Interviewer: A phenylalanine on a strand, close to a cysteine, marks this site on a HicB family antitoxin from a gammaproteobacterial type II toxin-antitoxin system. The binder is an antibody Fv, numbered sequentially along each chain.

The target: MSNLLQHQGYYGSIEASTEDNCLFGKLLFIHALVNYEGETIAELQAAFREAVNDYMATCQELGR

The starting design: VH: QVQLVQSGAEVKKPGASVKVSCKASGYTFTDHVIHWVRQAPGQGLEWVGWIDPYDGFTFYAQKFRGRVTMTRDTSISTAYMELSRLRSDDTAVYYCARQEDLGPHYVYGYWGRGTLVTVSS VL: QAVLTQPPSVSGAPGQRVTISCTGSSSNTRYRKSVHWYQQLPGTAPKLLIYGKSHRASGVPDRFSGSKSGTSASLAITGLQAEDEADYYCQSRGSNVFDEVFGGGTQLTVL

Folding the sequences together gives this model.
């Protein structure tokens, strides 16, 4: 069972990279170019919410 | 093993269109985004856009919107970039590149050899 | 519009250390955590050299390294060799989650 981040109807993964010594993830169920990272869970959650907000703003700007 | 084989050089007149192909092999074509990058003679790399071969979704650099169309044919594992209303400053080598997902990083790990498009009157 | 600025050229003698800078414009920095580096030998396609904080692509010697501070990144080459003579490009995400941008490129000459 995996934990998912949620914000504004979007979902994101939670993954760890020992090589980069960070947490990271990507937006799910959309085109897979939107990622985020942080050194703590709180930073990851903030980065995820910012990525979702930017994705929505960009899609609105492009009429998508 | 991963290869991106591009179509041959093209010579076009101003106002024409060109369609460059990029045939992928050695991997599952629909699993990786394809980017297009061009390089005018003696100049640097310029990102043109990308296509997700899974569903055909595209995103183009603002400079090229209205003139570029990226498509793919999944039955032959081939991506295409078409540029219309060509001008002399569109003369460049056009590369396709496969996006790699390396943890938190998206990079261009495999490149085609490039297709020279020359636009001259 | 996001811009990555590189010096147009750098040079060094064999065995020396050179650095190539890549400076980003001020914009939304929370998505610009990584700068990636590509090497383009004369007459060839670019190839991935350095990605992320300081990861080397497969086959890249450890004399190549990368670093990043804020909106600025640096590629360092120690023990400079004749075959290092090439053009070097930094690349990162542009002004939104879909955009990509390359730096203008740096021509390295080995004296």
């Amino acid at each position: 069972m995996s934990n998912l981040l949620q914000h504004q109807g979007y979902y994101g993964s939670i993954e760890a990279s020992t090589e980069d010594n960070c947490l990271f993830g990507k937006l799910l169920f959309i085109h897979a170019l939107v990622n985020y990272e942080g050194e703590t869970i709180a930073e990851l959650q903030a980065a995820f919410r910012e990525a979702v907000n930017d994705y929505m703003a960009t899609c609105q700007e492009l009429g998508r | 093993q991963v290869q991106l084989v591009q179509s041959g050089a093209e010579v076009k007149k101003p106002g024409a269109s060109v369609k460059v192909s990029c045939k992928a092999s050695g991997y599952t074509f629909t699993d990786h985004v394809i980017h297009w990058v061009r390089q005018a003679p003696g100049q640097g790399l310029e990102w043109v856009g990308w296509i997700d071969p899974y569903d055909g979704f595209t995103f183009y650099a603002q400079k090229f919107r209205g003139r570029v169309t990226m498509t793919r044919d999944t039955s032959i594992s081939t991506a295409y970039m078409e540029l219309s209303r060509l001008r002399s400053d569109d003369t460049a080598v056009y590369y396709c590149a496969r996006q790699e997902d390396l943890g938190p990083h998206y990079v261009y790990g495999y490149w085609g050899r490039g297709t020279l498009v020359t636009v001259s009157s | 519009q996001a811009v990555l600025t590189q010096p147009p050229s750098v040079s060094g003698a064999p065995g020396q250390r050179v650095t190539i800078s890549c400076t980003g414009s001020s914009s939304n920095t929370r998505y610009r955590k990584s700068v990636h580096w590509y090497q383009q030998l004369p007459g060839t396609a670019p190839k991935l050299l350095i990605y992320g904080k300081s990861h080397r692509a497969s086959g890249v010697p450890d004399r190549f390294s990368g670093s990043k501070s804020g909106t600025s990144a640096s590629l360092a080459i120690t023990g400079l060799q004749a075959e290092d003579e090439a053009d070097y490009y930094c690349q990162s995400r542009g002004s939104n989650v879909f955009d990509e941008v390359f730096g203008g490129g740096t021509q390295l000459t080995v004296l």

How do they meet?

Designer: The heavy-chain loops reach target Phe24, His31, Leu33 and Arg64, while the light-chain loops cover the target helix around Asp54 and reach target Asp20. All structures and effects on binding here are a model's predictions, presumably reasonable guesses, and none is measured.

Interviewer: What does light-chain p.Lys53His do?

Designer: The predicted effect is neutral, so the start remains the incumbent. The CDR-L2 lysine only grazes target Asp20, and histidine finds no lasting partner.

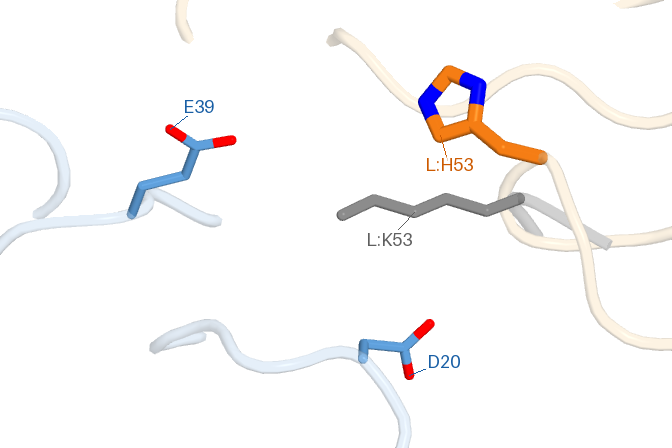
Light-chain p.Lys53His near target Asp20 and Glu39, with the old side chain gray, the new one orange and target residues blue. In every panel, a dashed line is a polar contact in that particular model; the discussion ignores those that don't recur across predictions.

Interviewer: And heavy-chain p.Thr58Glu with p.Phe59Leu?

Designer: The design is about level by the score and is not kept. In CDR-H2, glutamate adds a salt bridge to target Arg64, while leucine gives up most of phenylalanine's contact with target Leu62. These may cancel.

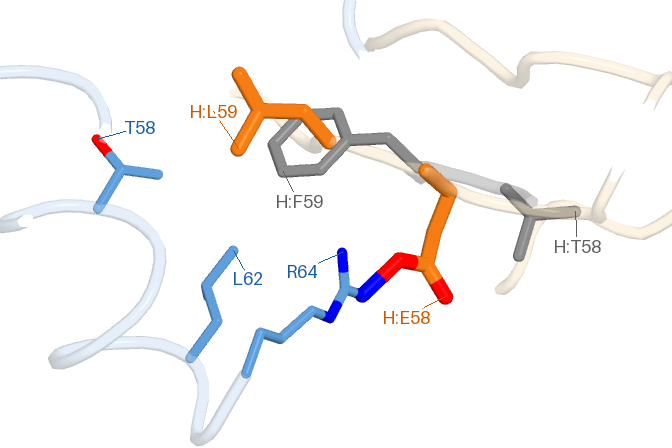
Heavy-chain p.Thr58Glu and p.Phe59Leu with target Thr58, Leu62 and Arg64.

Interviewer: What about light-chain p.Val97Asp?

Designer: It is predicted to bind worse. The CDR-L3 valine rests against target Val34, Asp54 and Tyr55, with a backbone hydrogen bond to Asp54. Aspartate retains only Val34, probably because a carboxylate suits neither greasy nor acidic neighbours.

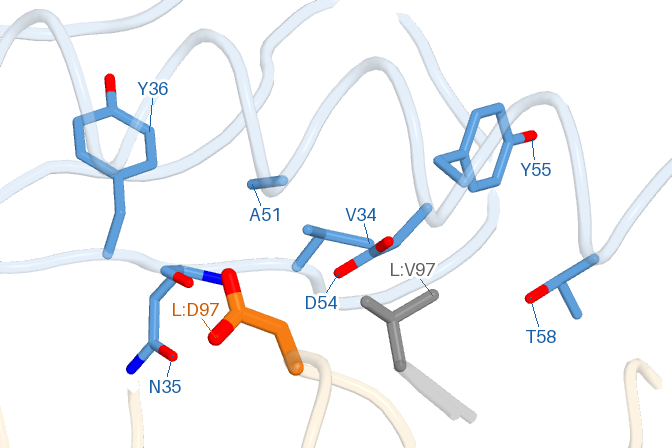
Light-chain p.Val97Asp among target Val34, Asp54 and Tyr55.

Interviewer: Light-chain p.Ser34Gly with p.His55Asn?

Designer: The predicted effect is positive, making this the incumbent. In CDR-L2, asparagine keeps histidine's hydrogen bond to target Asp20 but sheds its packing against target Glu19 and Asp20. The CDR-L1 glycine, like serine, only skims target Glu37. Light-chain Phe98 gains target Ala32, but the contacts offer no clear explanation.

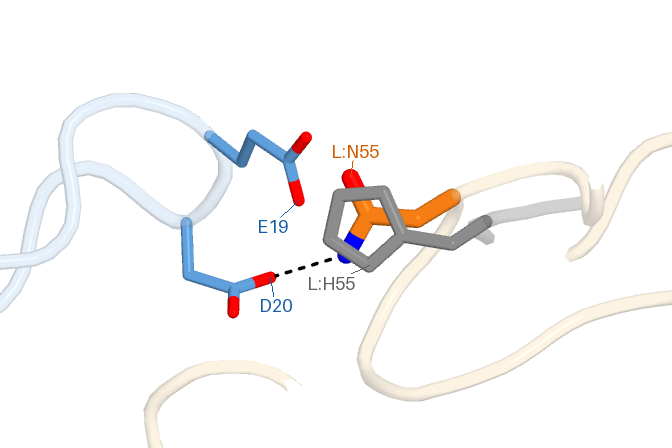
Light-chain p.His55Asn beside target Glu19 and Asp20.

Interviewer: How do heavy-chain p.Phe59Glu, p.Gln99Val and p.Tyr106Arg fare?

Designer: They are inferior by the score. Glutamate exchanges target Leu62 for a salt bridge to target Arg64. In CDR-H3, valine has no stable contact, and arginine hydrogen-bonds to target Leu33's backbone but loses target Asn35. Heavy-chain Val33 and Trp50 also leave that leucine, so poorer burial may contribute.

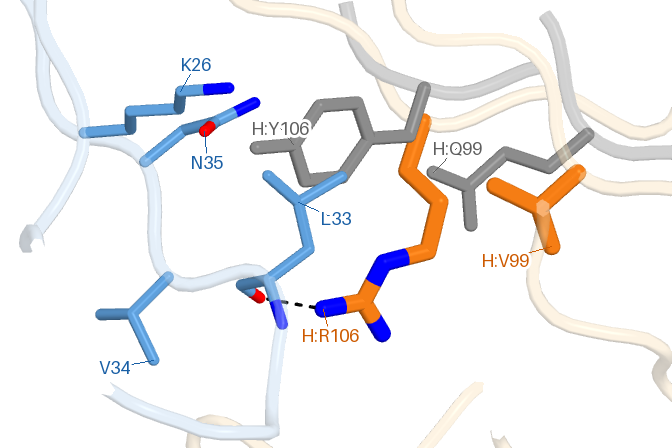
Heavy-chain p.Gln99Val and p.Tyr106Arg near target Leu33 and Asn35.

Interviewer: And light-chain p.Arg32Gln, p.Tyr51Phe and p.Phe98Pro?

Designer: This design is predicted to bind worse. The first two positions, in CDR-L1 and the framework, stay marginal. The CDR-L3 phenylalanine covers target Ala32, Tyr55, Thr58 and Cys59, whereas proline reaches only target Leu33. That loss is the likely cause, though it is not isolated.

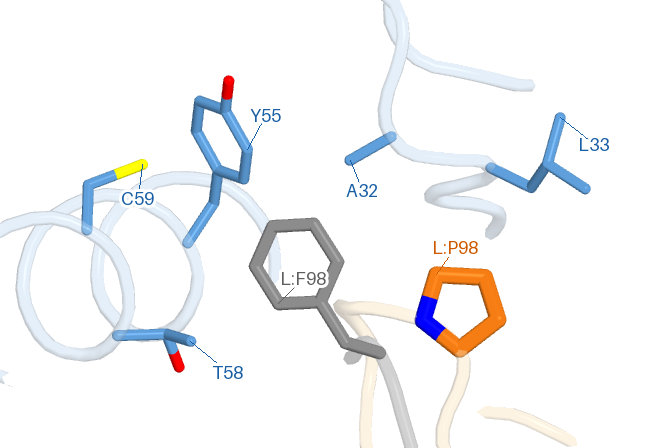
Light-chain p.Phe98Pro with target Ala32, Leu33, Tyr55, Thr58 and Cys59.

Interviewer: What of light-chain p.Lys33Asp with p.Gly34Ser?

Designer: Predicted binding is essentially unchanged, and the incumbent stays. Light-chain position 33 loses its backbone hydrogen bond to target Glu37 while the restored serine forms a bond to it, plausibly an even trade.

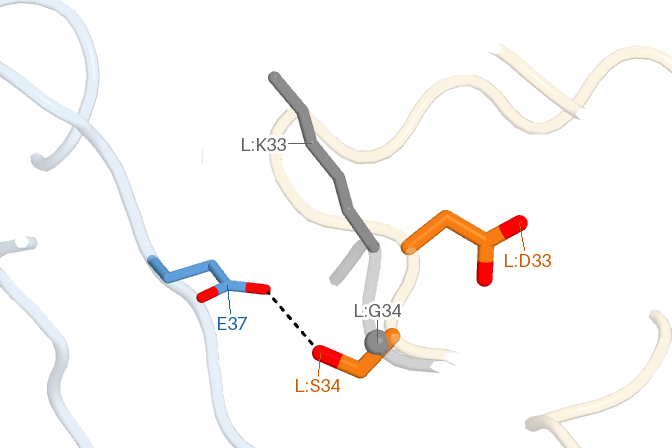
Light-chain p.Lys33Asp and p.Gly34Ser beside target Glu37.

Interviewer: Heavy-chain p.Phe59Arg and p.Pro104Trp, with light-chain p.Tyr31His?

Designer: The design is superior by the score, and all three carry forward. Where the CDR-H3 proline leans on target Phe24, tryptophan spreads across target Asp20, Cys22, Phe24 and Glu37, hydrogen-bonding to Ser17 and Asp20. Arginine trades target Leu62 for a hydrogen bond to target Thr58 and a salt bridge to target Glu61. Histidine loses tyrosine's hold on the target helix. The pose also shifts, so no single mutation earns the credit.

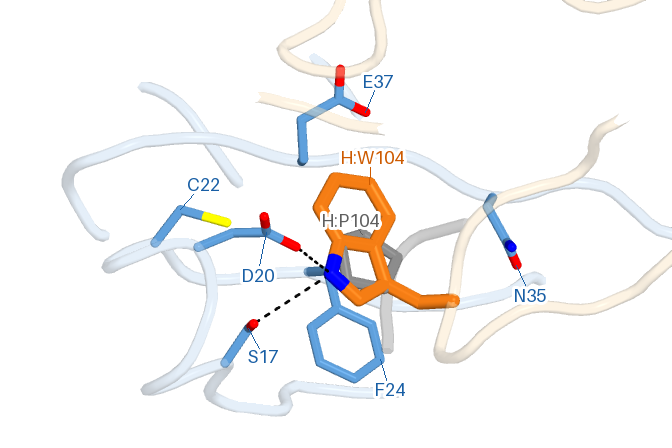
Heavy-chain p.Pro104Trp with target Ser17, Asp20, Cys22, Phe24 and Glu37.

Interviewer: What does heavy-chain p.Phe57Tyr do?

Designer: The predicted effect is strongly negative. The CDR-H2 ring leaves target Leu62 and Arg64 for His31, the pose shifts, and heavy-chain Arg59 loses its salt bridge and approaches the like-charged target Arg64. Perhaps the ring's original seat cannot accommodate a hydroxyl.

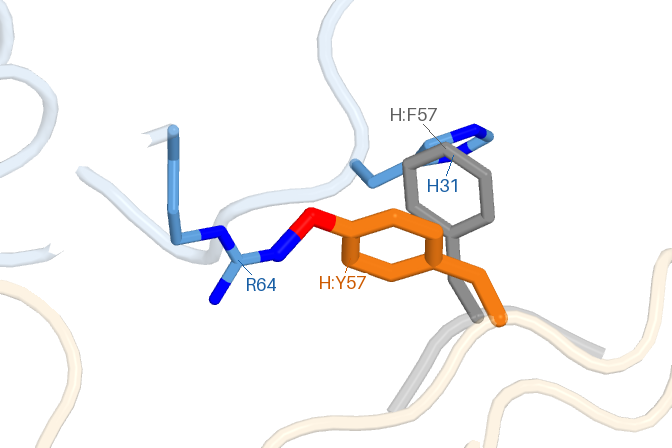
Heavy-chain p.Phe57Tyr near target His31 and Arg64, with the old binder overlaid on the new pose.

Interviewer: And heavy-chain p.Tyr54His with light-chain p.Arg32Tyr and p.Phe98His?

Designer: That design is predicted to bind far worse. Heavy-chain position 54 releases target His31, and light-chain position 98 abandons target Ala32, Val34, Tyr55 and Thr58. The new tyrosine only brushes target Glu37, where arginine rests, and the pose moves. Smaller, more polar histidines may be poor substitutes for those rings.

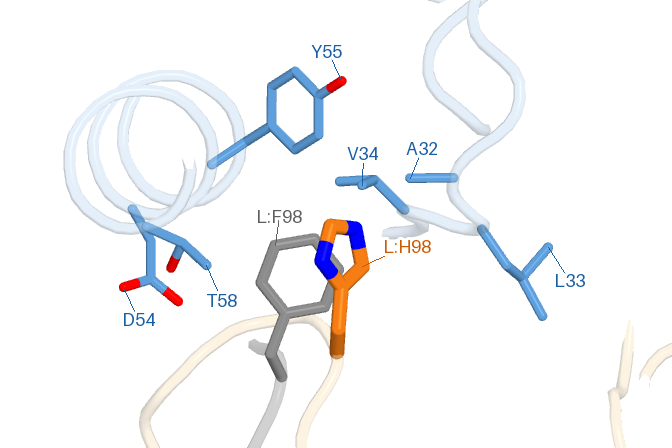
Light-chain p.Phe98His with target Ala32, Val34, Tyr55 and Thr58.

Interviewer: How about heavy-chain p.Trp104Phe with light-chain p.Lys53Gln and p.Ser95Gly?

Designer: It is inferior by the score. Phenylalanine covers much the same surface but, lacking the indole NH, loses the hydrogen bonds to target Ser17 and Asp20. Both light-chain positions are peripheral here, so those bonds are the likelier explanation.

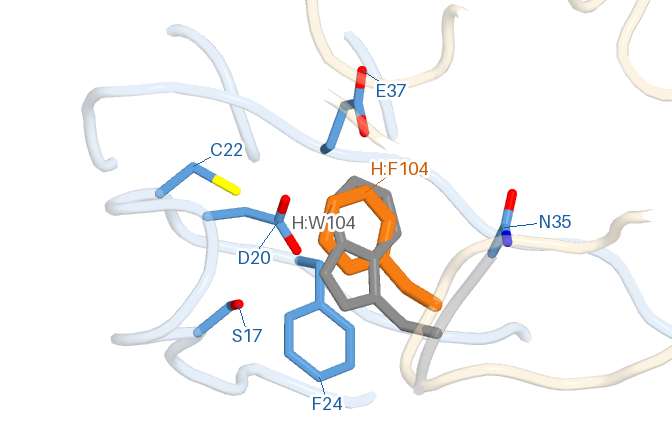
Heavy-chain p.Trp104Phe with target Ser17, Asp20, Cys22 and Phe24.

Interviewer: And light-chain p.Arg32Tyr alone?

Designer: It is predicted to bind better and becomes the incumbent. Packing moves from target Glu37 to Asn35, whose flat amide may suit a ring. This suggests that the two histidines drive the loss when they accompany this mutation.

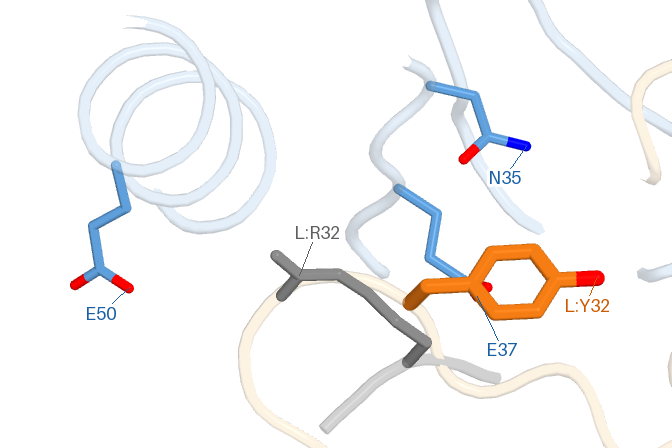
Light-chain p.Arg32Tyr near target Asn35, Glu37 and Glu50.

Interviewer: What about heavy-chain p.Phe57Gln?

Designer: It is far inferior by the score. In the incumbent, phenylalanine nestles among target Tyr55, Thr58, Cys59, Leu62 and Arg64. Glutamine, like tyrosine, ends up at target His31, suggesting that this patch disfavors polar groups.

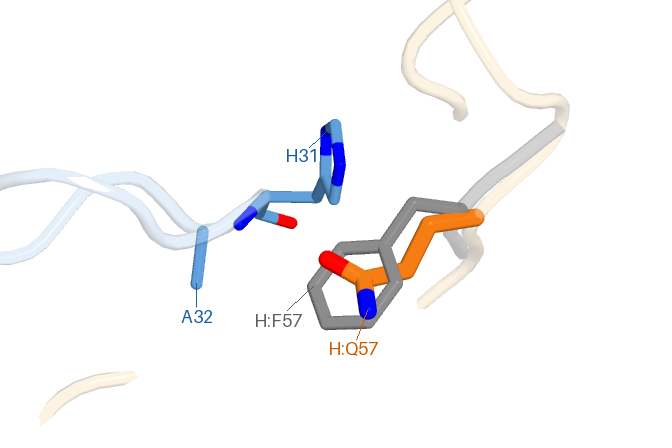
Heavy-chain p.Phe57Gln near target His31 and Ala32, with the old binder overlaid on the new pose.

Interviewer: Heavy-chain p.Tyr54Trp, p.Phe57Leu and p.Tyr106Gln?

Designer: The predicted effect is negative. Tryptophan still meets target His31, but leucine holds only target Leu62. Glutamine bonds to target Leu33's backbone while losing target Asn35. Reduced packing at either of those two positions could be responsible.

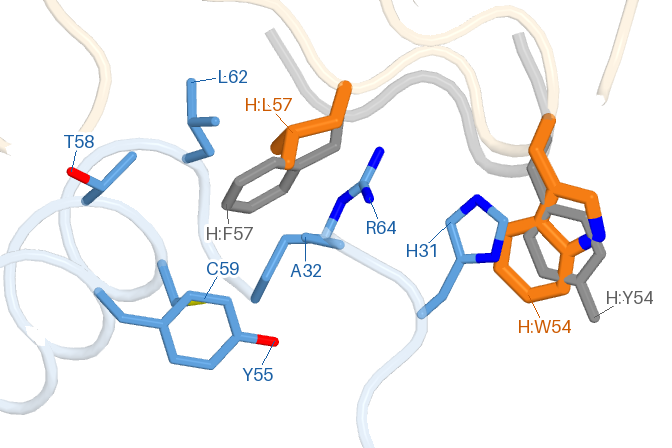
Heavy-chain p.Tyr54Trp and p.Phe57Leu with target His31, Tyr55 and Leu62.

Interviewer: How do heavy-chain p.Asp52Gln and p.Asp101Trp fare?

Designer: The pair is predicted to bind worse. Glutamine loses the CDR-H2 hydrogen bond to target His31. The CDR-H3 tryptophan adds contact with target Lys26 and Leu33, which either fails to compensate or carries its own cost.

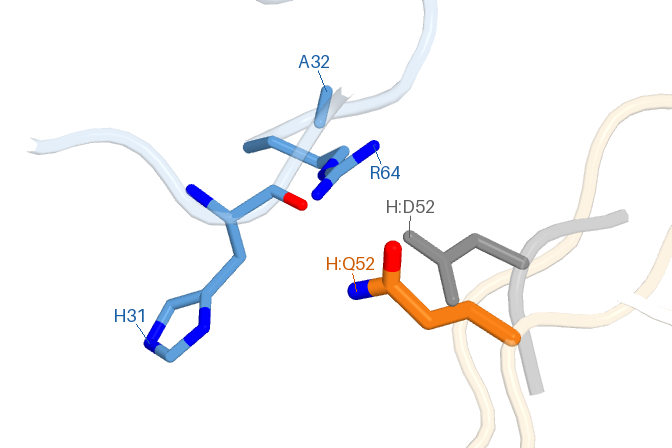
Heavy-chain p.Asp52Gln beside target His31, Ala32 and Arg64.

Interviewer: And light-chain p.Val97Glu?

Designer: The predicted effect is large and negative. Glutamate keeps target Ala51 but loses target Val34 and Asp54, including the backbone hydrogen bond. As with aspartate, repulsion from that acidic neighbour is plausible.

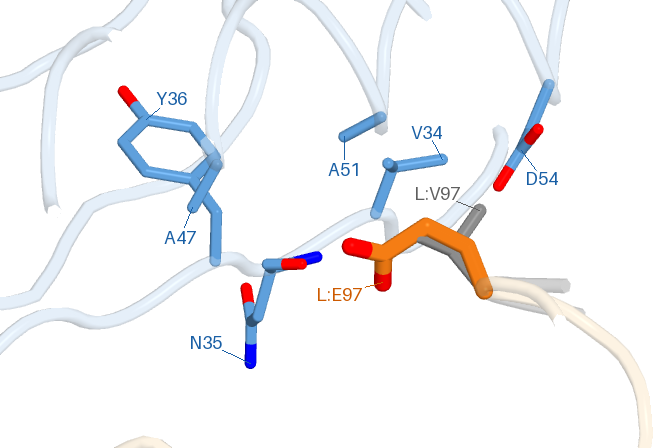
Light-chain p.Val97Glu among target Val34, Ala51 and Asp54.

Interviewer: What does light-chain p.Lys53Phe do?

Designer: It is inferior by the score. Lysine now hydrogen-bonds to target Asp20's backbone, which phenylalanine's side chain cannot do. The pose shifts, and heavy-chain contacts with target Glu61 and Leu62 disappear. Histidine may be tolerated in the starting design because that bond is absent there.

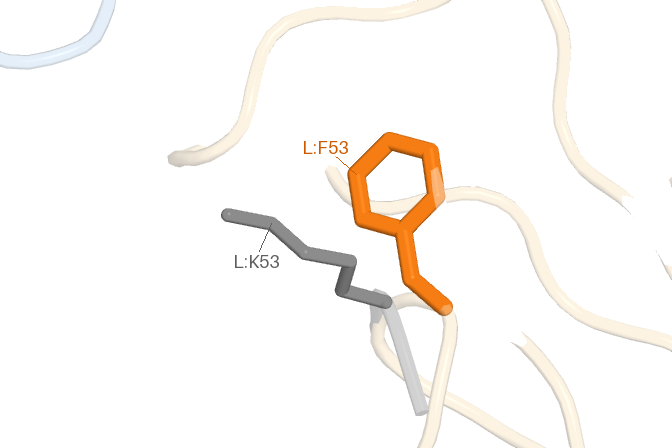
Light-chain p.Lys53Phe, with the old binder overlaid on the new pose.

Interviewer: Which design is best overall?

Designer: The one combining heavy-chain p.Phe59Arg and p.Pro104Trp with light-chain p.Tyr31His, p.Arg32Tyr, p.Ser34Gly and p.His55Asn. It is predicted to bind far better than the start, with moderate confidence in the modelled interface.

Its sequence: VH: QVQLVQSGAEVKKPGASVKVSCKASGYTFTDHVIHWVRQAPGQGLEWVGWIDPYDGFTRYAQKFRGRVTMTRDTSISTAYMELSRLRSDDTAVYYCARQEDLGWHYVYGYWGRGTLVTVSS VL: QAVLTQPPSVSGAPGQRVTISCTGSSSNTRHYKGVHWYQQLPGTAPKLLIYGKSNRASGVPDRFSGSKSGTSASLAITGLQAEDEADYYCQSRGSNVFDEVFGGGTQLTVL

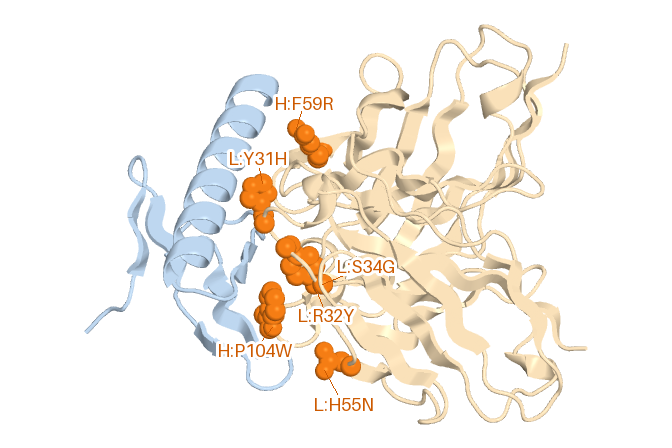
The final complex, with the target pale blue, the binder pale orange and side chains that differ from the start as orange spheres.

Interviewer: So what does this target want from a binder?

Designer: The predictions favor nonpolar side chains against the target helix: phenylalanine at heavy-chain 57 and light-chain 98, and valine at light-chain 97. Over the target strands they favor aromatics, with tryptophan at heavy-chain 104 and tyrosine at heavy-chain 106 and light-chain 32. Polar partners complete the interface: heavy-chain Asp52 for target His31, heavy-chain Arg59 for target Glu61, and light-chain Lys53 and Asn55 for target Asp20. The evidence is firmest at heavy-chain 57 and light-chain 32, 53 and 97, where mutations appear alone. The predictions disfavor acids at light-chain 97, polar groups at heavy-chain 57 and, less certainly, smaller rings at light-chain 98 or the loss of hydrogen bonds around target Asp20.